# Shaping a minibinder against a Sel1 repeat protein

The surface covered by the binder had two parts: a loop bearing aromatic, proline and polar residues, and neighbouring helices where leucines and tyrosines lay among charged side chains. It belonged to a Sel1 repeat-containing protein from Morganellaceae. All structures and binding effects described here were computed, and none was measured in a laboratory.

Target sequence: MNIFIIKNNRIAFISLFLFLFQPIPSYSESPNKCFAGTKSFTVCESLAKQGDDEALLTLGYLYEAGLGVEKNTVAAEKIYQNLADKNNKEGFNLLARLKATQGKKEEAIRLYQKAIDLGSSAALYNLGIL

Starting binder, 63 residues: MSYPDQVAEQAEELAEFAKEKGYEIPEEIAAAYFISVFVRGEPLGDLTEEELEEIAKFIIEAQ

Structure prediction before any mutation:
Amino acid sequence: MNIFIIKNNRIAFISLFLFLFQPIPSYSESPNKCFAGTKSFTVCESLAKQGDDEALLTLGYLYEAGLGVEKNTVAAEKIYQNLADKNNKEGFNLLARLKATQGKKEEAIRLYQKAIDLGSSAALYNLGIL
Amino acid sequence: MSYPDQVAEQAEELAEFAKEKGYEIPEEIAAAYFISVFVRGEPLGDLTEEELEEIAKFIIEAQ
């Protein structure tokens, strides 16, 4: 997330409403609930079992990268496919990136395009550098 | 890189930033942080020093 800073002396004079609309903090978008340092895999796994799709997506990343769990790209692919089947834009994006790393460029492009159509800015970037 | 380039690059950047400030943030924990942000669908833009410091503080307090 980009930092958004309002620098305007004139709007500082309208203090009551501007303090209700605080400047967007720099990179203030929190990690999802499953970030827990060294315990992230365990917490993400638990939340994913409870139906948290953000946690499920994160779990797929943890499997793909081998973070707190033995690396398992087959498990990651199944997770990304599951989320893509539910029209999760980042499920399509991550599945596309995984296909690209496997040399399946044409499939990756189709999957990136689907993620872009669903509003994924990350997929737009990833397609552009492909 | 073994996972999405943006996440890996930002994890390395944060770990180096922390080291320069005298902190130790394992790269794997930095990667878990950025993975957890990325899955919310937010683009991973360039990070300023202020952003790196805020993230480093958050990670240290979360541990």

The binder's second helix made most of the starting contacts, spanning the target's loop (Y27, P31, F35) and helices (E54, L57, T58, Y61). Its third helix also rested on that loop. Each variant was made from the best design so far, the incumbent, and compared with it. Changes always refer to binder residues.

## 1. D5I

D5I ranked lower than the starting design. The aspartate, in the binder's opening loop, had no steady target contact, yet with isoleucine the complex could not be modelled reliably. The contacts did not explain why.

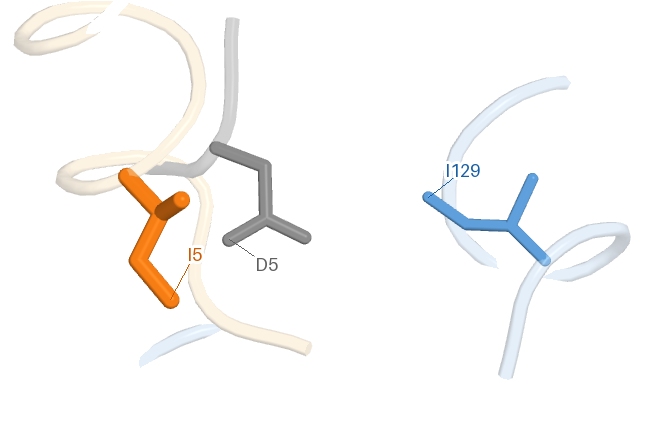
D5I near target I129, with the old side chain gray, the new one orange and target residues blue. In every panel, a dashed line is a polar contact in that particular model; the text goes by what most predictions agree on, which may be fewer bonds.

## 2. E28N, A31V, V39N

With E28N, A31V and V39N in the second helix, predicted affinity was lower. E28 had lain against target L67, A31 had grazed it, and V39 had met target L57 and T58. No dependable pose emerged. A polar amide may have suited V39's site poorly, but the three effects could not be separated.

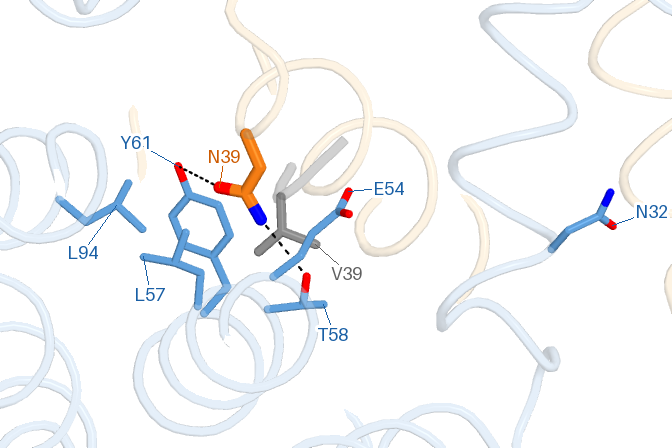
V39N among target E54, L57, T58 and Y61.

## 3. Q10D

Q10D was predicted to bind worse. The glutamine had no lasting target contact, and the variant's placement was uncertain. Aspartate tends to destabilize helices, so the cost may have arisen within the binder's first helix.

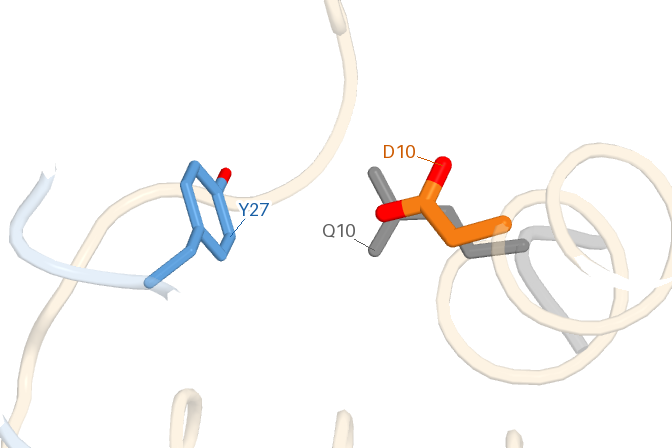
Q10D with target Y27.

## 4. I35R, G45M, F58P

The combination of I35R, G45M and F58P ranked far lower. I35 had packed against target T58 and Y61, and F58 against target P31 and F35, while the loop residue G45 had no stable partner. The variant found no convincing pose. Proline could have broken the third helix, although a new charge and a stiffer loop were also suspects.

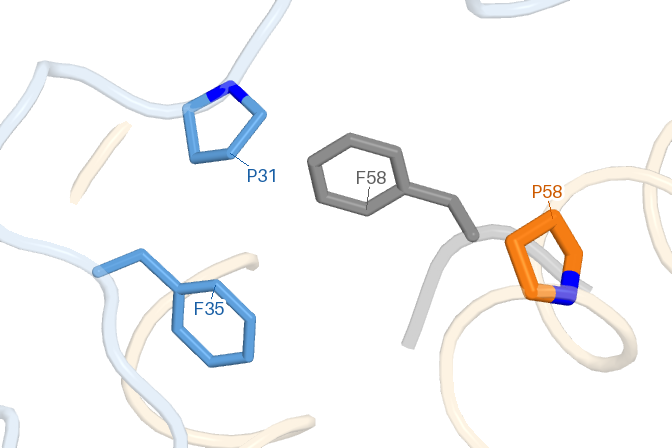
F58P beside target P31 and F35, overlaid on the earlier design's pose.

## 5. F38A

F38A raised predicted affinity and became the incumbent. The phenylalanine had reached from the second helix to target L94 and A122, whereas alanine made no steady contact. Lost contacts could not explain a gain; perhaps the ring had crowded the interface, or alanine favored the helix.

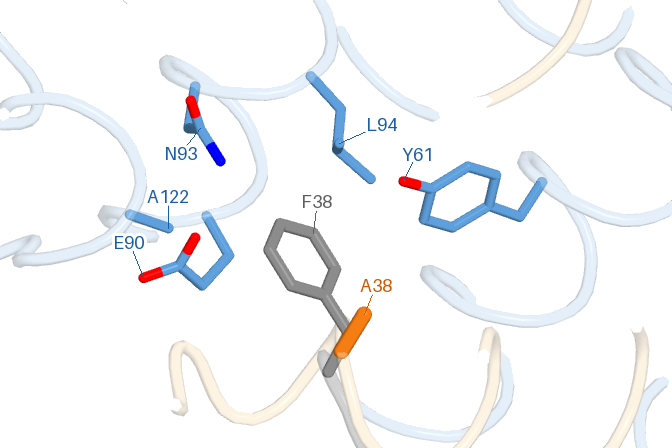
F38A near target Y61, L94 and A122.

## 6. I35Q

I35Q was predicted to bind far worse. Isoleucine had sat against target Y61, and with glutamine no reliable pose remained. This particular design may have depended on that nonpolar contact.

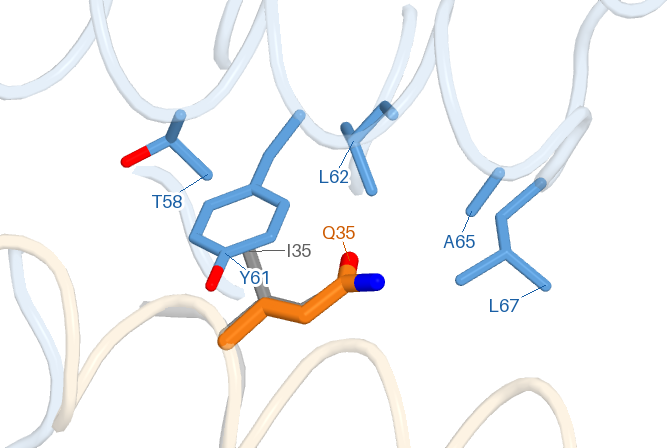
I35Q near target T58, Y61 and L62, overlaid on the earlier design's pose.

## 7. A62V

A62V ranked higher and was carried forward. At the end of the third helix, alanine had only brushed target F35, but valine packed against both F35 and A36. The larger hydrophobic group probably covered this loop better. Binder R40 also gained a hydrogen bond to the backbone of target P31.

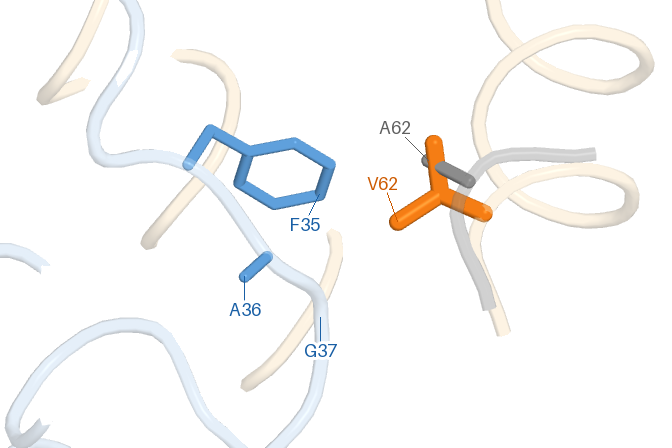
A62V beside target F35, A36 and G37.

## 8. V7I, E28D, R40W

Predicted affinity was far lower with V7I, E28D and R40W, and the pose was unresolved. V7 had lightly touched target Y61, and E28 had rested on target L67. R40 had formed a salt bridge with target E54 and hydrogen bonds to the backbone of target S30 and P31. Tryptophan could hardly reproduce that network, though its share of the loss was unknown.

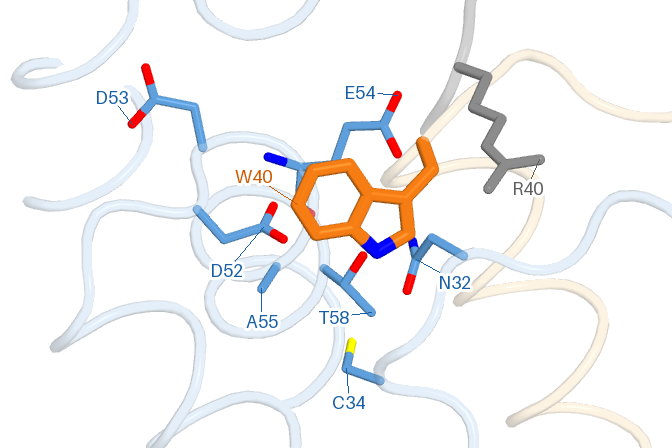
R40W near target N32, E54 and T58, overlaid on the earlier design's pose.

## 9. Q6Y, V7F, I55F

Together, Q6Y, V7F and I55F ranked far lower. Q6 and V7, in the first helix, had met target Y125 and, faintly, Y61; I55, in the third, had leaned on target Y27. The variant could not be placed with confidence, possibly because one or more rings were too bulky.

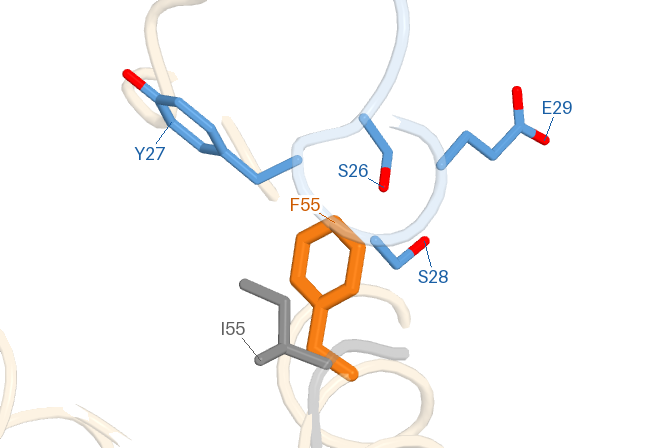
I55F beside target S26 through E29, overlaid on the earlier design's pose.

## 10. A32R, V37L, R40S

The variant carrying A32R, V37L and R40S was predicted to bind far worse, with no trustworthy pose. A32 had contacted target F35, and V37 target Y27 and P31. A charge beside hydrophobic residues, extra bulk against the loop, or loss of R40's salt bridge could each have contributed.

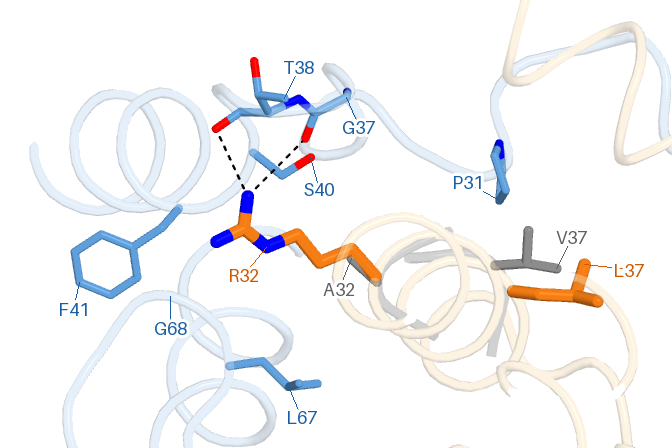
A32R and V37L near target P31, S40 and L67, overlaid on the earlier design's pose.

## 11. A32L, L47K, E49D

A32L, L47K and E49D gave a higher predicted affinity, and all three were kept. Leucine retained alanine's contact with target F35 and extended to target S40, L62 and L67, apparently filling a largely hydrophobic hollow. In the binder's loop, position 47 traded packing on target Y27 for a salt bridge with target E29. Position 49 had no steady contact before or after. Both new interactions plausibly helped, but neither was tested alone.

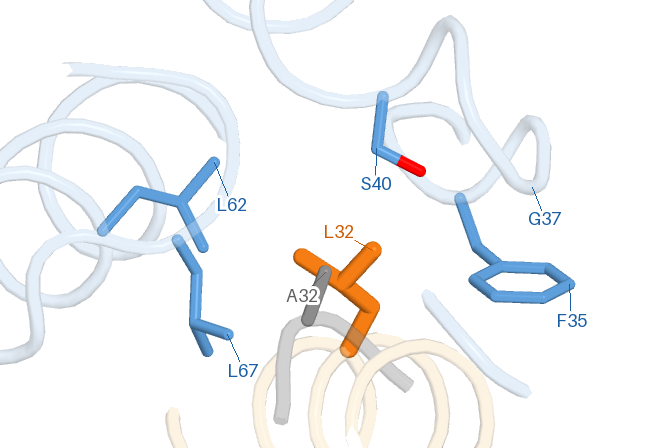
A32L among target F35, S40, L62 and L67.

## 12. E9H, I35Q, E42I

The variant with E9H, I35Q and E42I ranked higher and replaced the incumbent. Position 9, previously without a steady partner, now hydrogen-bonded to target Y125. Q35 kept isoleucine's contact with target Y61 but lost L62. E42 had skimmed target S121, whereas I42 packed on target E29, removing a negative charge near that acid.

The pose also shifted. Binder Y3 gained target A100 and T101, D5 replaced P4 against target R97, and L32 left target S40 and L67. I35Q alone had ranked far lower in variant 6, so its effect seemingly depended on context, or the accompanying changes outweighed it.

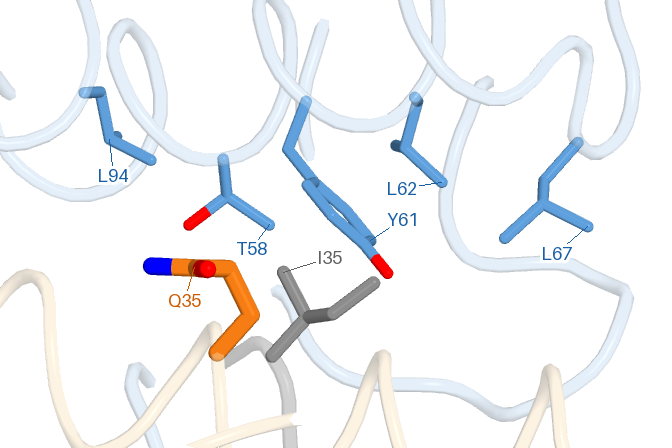
I35Q among target T58, Y61 and L62.

## 13. V39N

V39N lowered predicted affinity. Valine had packed against target E54 and L57; asparagine kept L57 and hydrogen-bonded to target T58. Binder Q35 gained a hydrogen bond to target R97, but Y3 lost target A100 and T101, and G45 lost its backbone bond to target E29. The new polar contacts apparently did not repay these losses, consistent with variant 2.

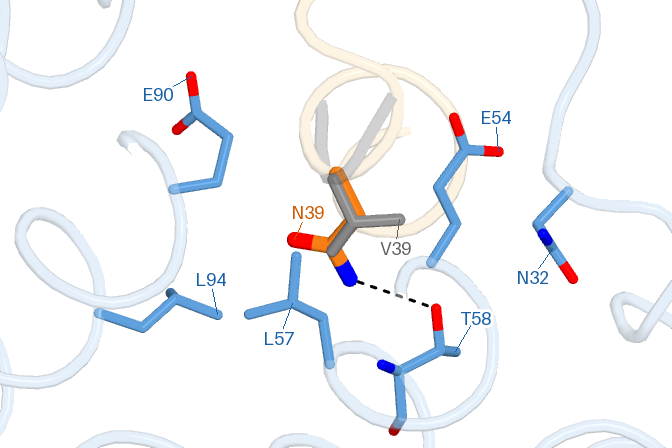
V39N near target E54, L57 and T58.

## 14. L44K

L44K ranked far lower. This loop leucine had only grazed target E29, and lysine formed no steady contact despite the opposite charge. Binder I42, P43 and Y3 lost target E29, S121 and A100, respectively, although S36 and R40 gained contacts with the target's loop. Leucine may have held the binder's own loop in shape.

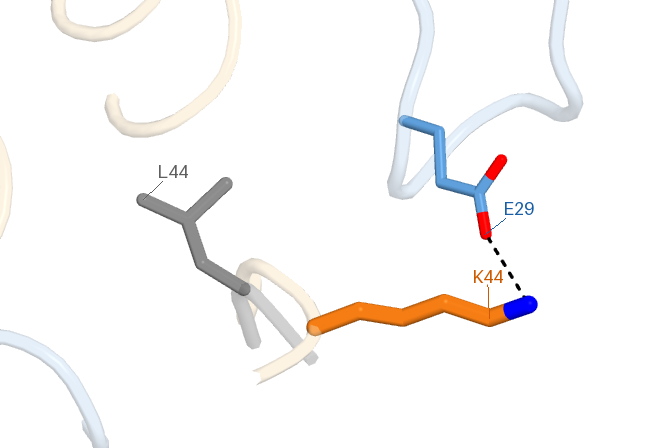
L44K with target E29.

## 15. Q6E, L32R, V62S

With Q6E, L32R and V62S, the binder was predicted to bind far worse and had no well-defined pose. Q6 had packed on target Y125 and made a backbone hydrogen bond to target N126. L32 had contacted target F35, Y61 and L62, and V62 target A36. Making those hydrophobic sites polar was a plausible cause, echoing the arginine in variant 10, but no change was isolated.

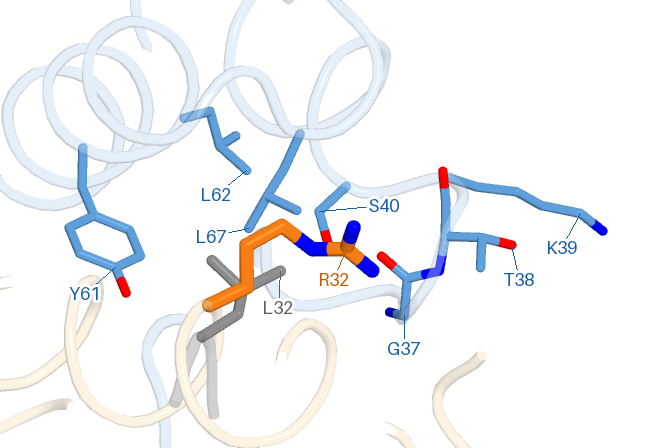
L32R near target Y61, L62 and L67, overlaid on the earlier design's pose.

## 16. E28D

Predicted affinity was far lower for E28D, whose pose was uncertain. Glutamate had packed against target L67. Aspartate kept the charge but was shorter and less favorable to helices, so reach or helix stability probably mattered. Variants 2 and 8, which also shortened this side chain, fitted that reading.

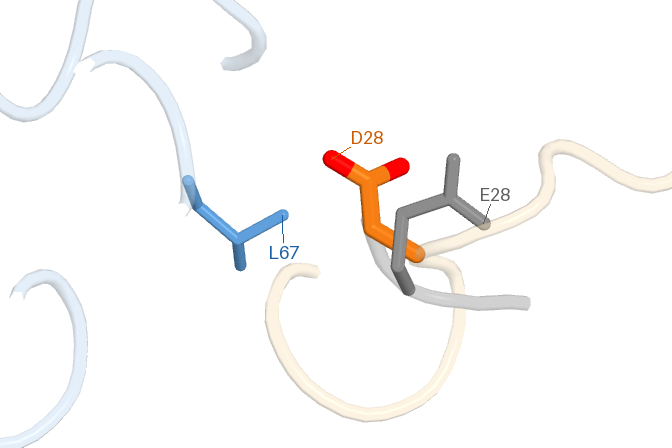
E28D beside target L67, overlaid on the earlier design's pose.

## What the target wants from a binder

Variant 12 was the best design, ranking far higher than the start with a confidently predicted interface. It carried E9H, A32L, I35Q, F38A, E42I, L47K, E49D and A62V.

Final binder: MSYPDQVAHQAEELAEFAKEKGYEIPEEIAALYFQSVAVRGIPLGDKTDEELEEIAKFIIEVQ

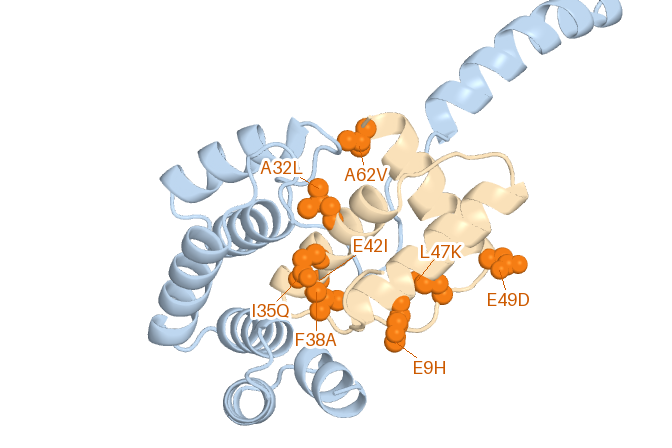
The final complex, with the target pale blue, the binder pale orange and side chains differing from the start as orange spheres.

The predictions favored hydrophobic cover over the target's P31, F35 and A36, supplied by binder I29, L32, Y33, F58, I59 and V62. Single changes supported valine at 62 and 39, alanine over phenylalanine at 38, glutamate facing target L67 at 28, and leucine at 44.

Around this core, the favored design placed R40 against target E54 and S30, K47 and I42 against target E29, and H9 against target Y125, with Y3 and D5 at target R97. Support for R40, K47, I42, H9 and L32 came only from combined changes. Position 35, facing target Y61, tolerated glutamine in just one of the two settings tried.

The predictions argued against shortening E28, putting asparagine at 39 or lysine at 44, and, less directly, replacing R40 or putting arginine at 32. They also disfavored D5I and Q10D, so even positions without a steady target contact were not free to change.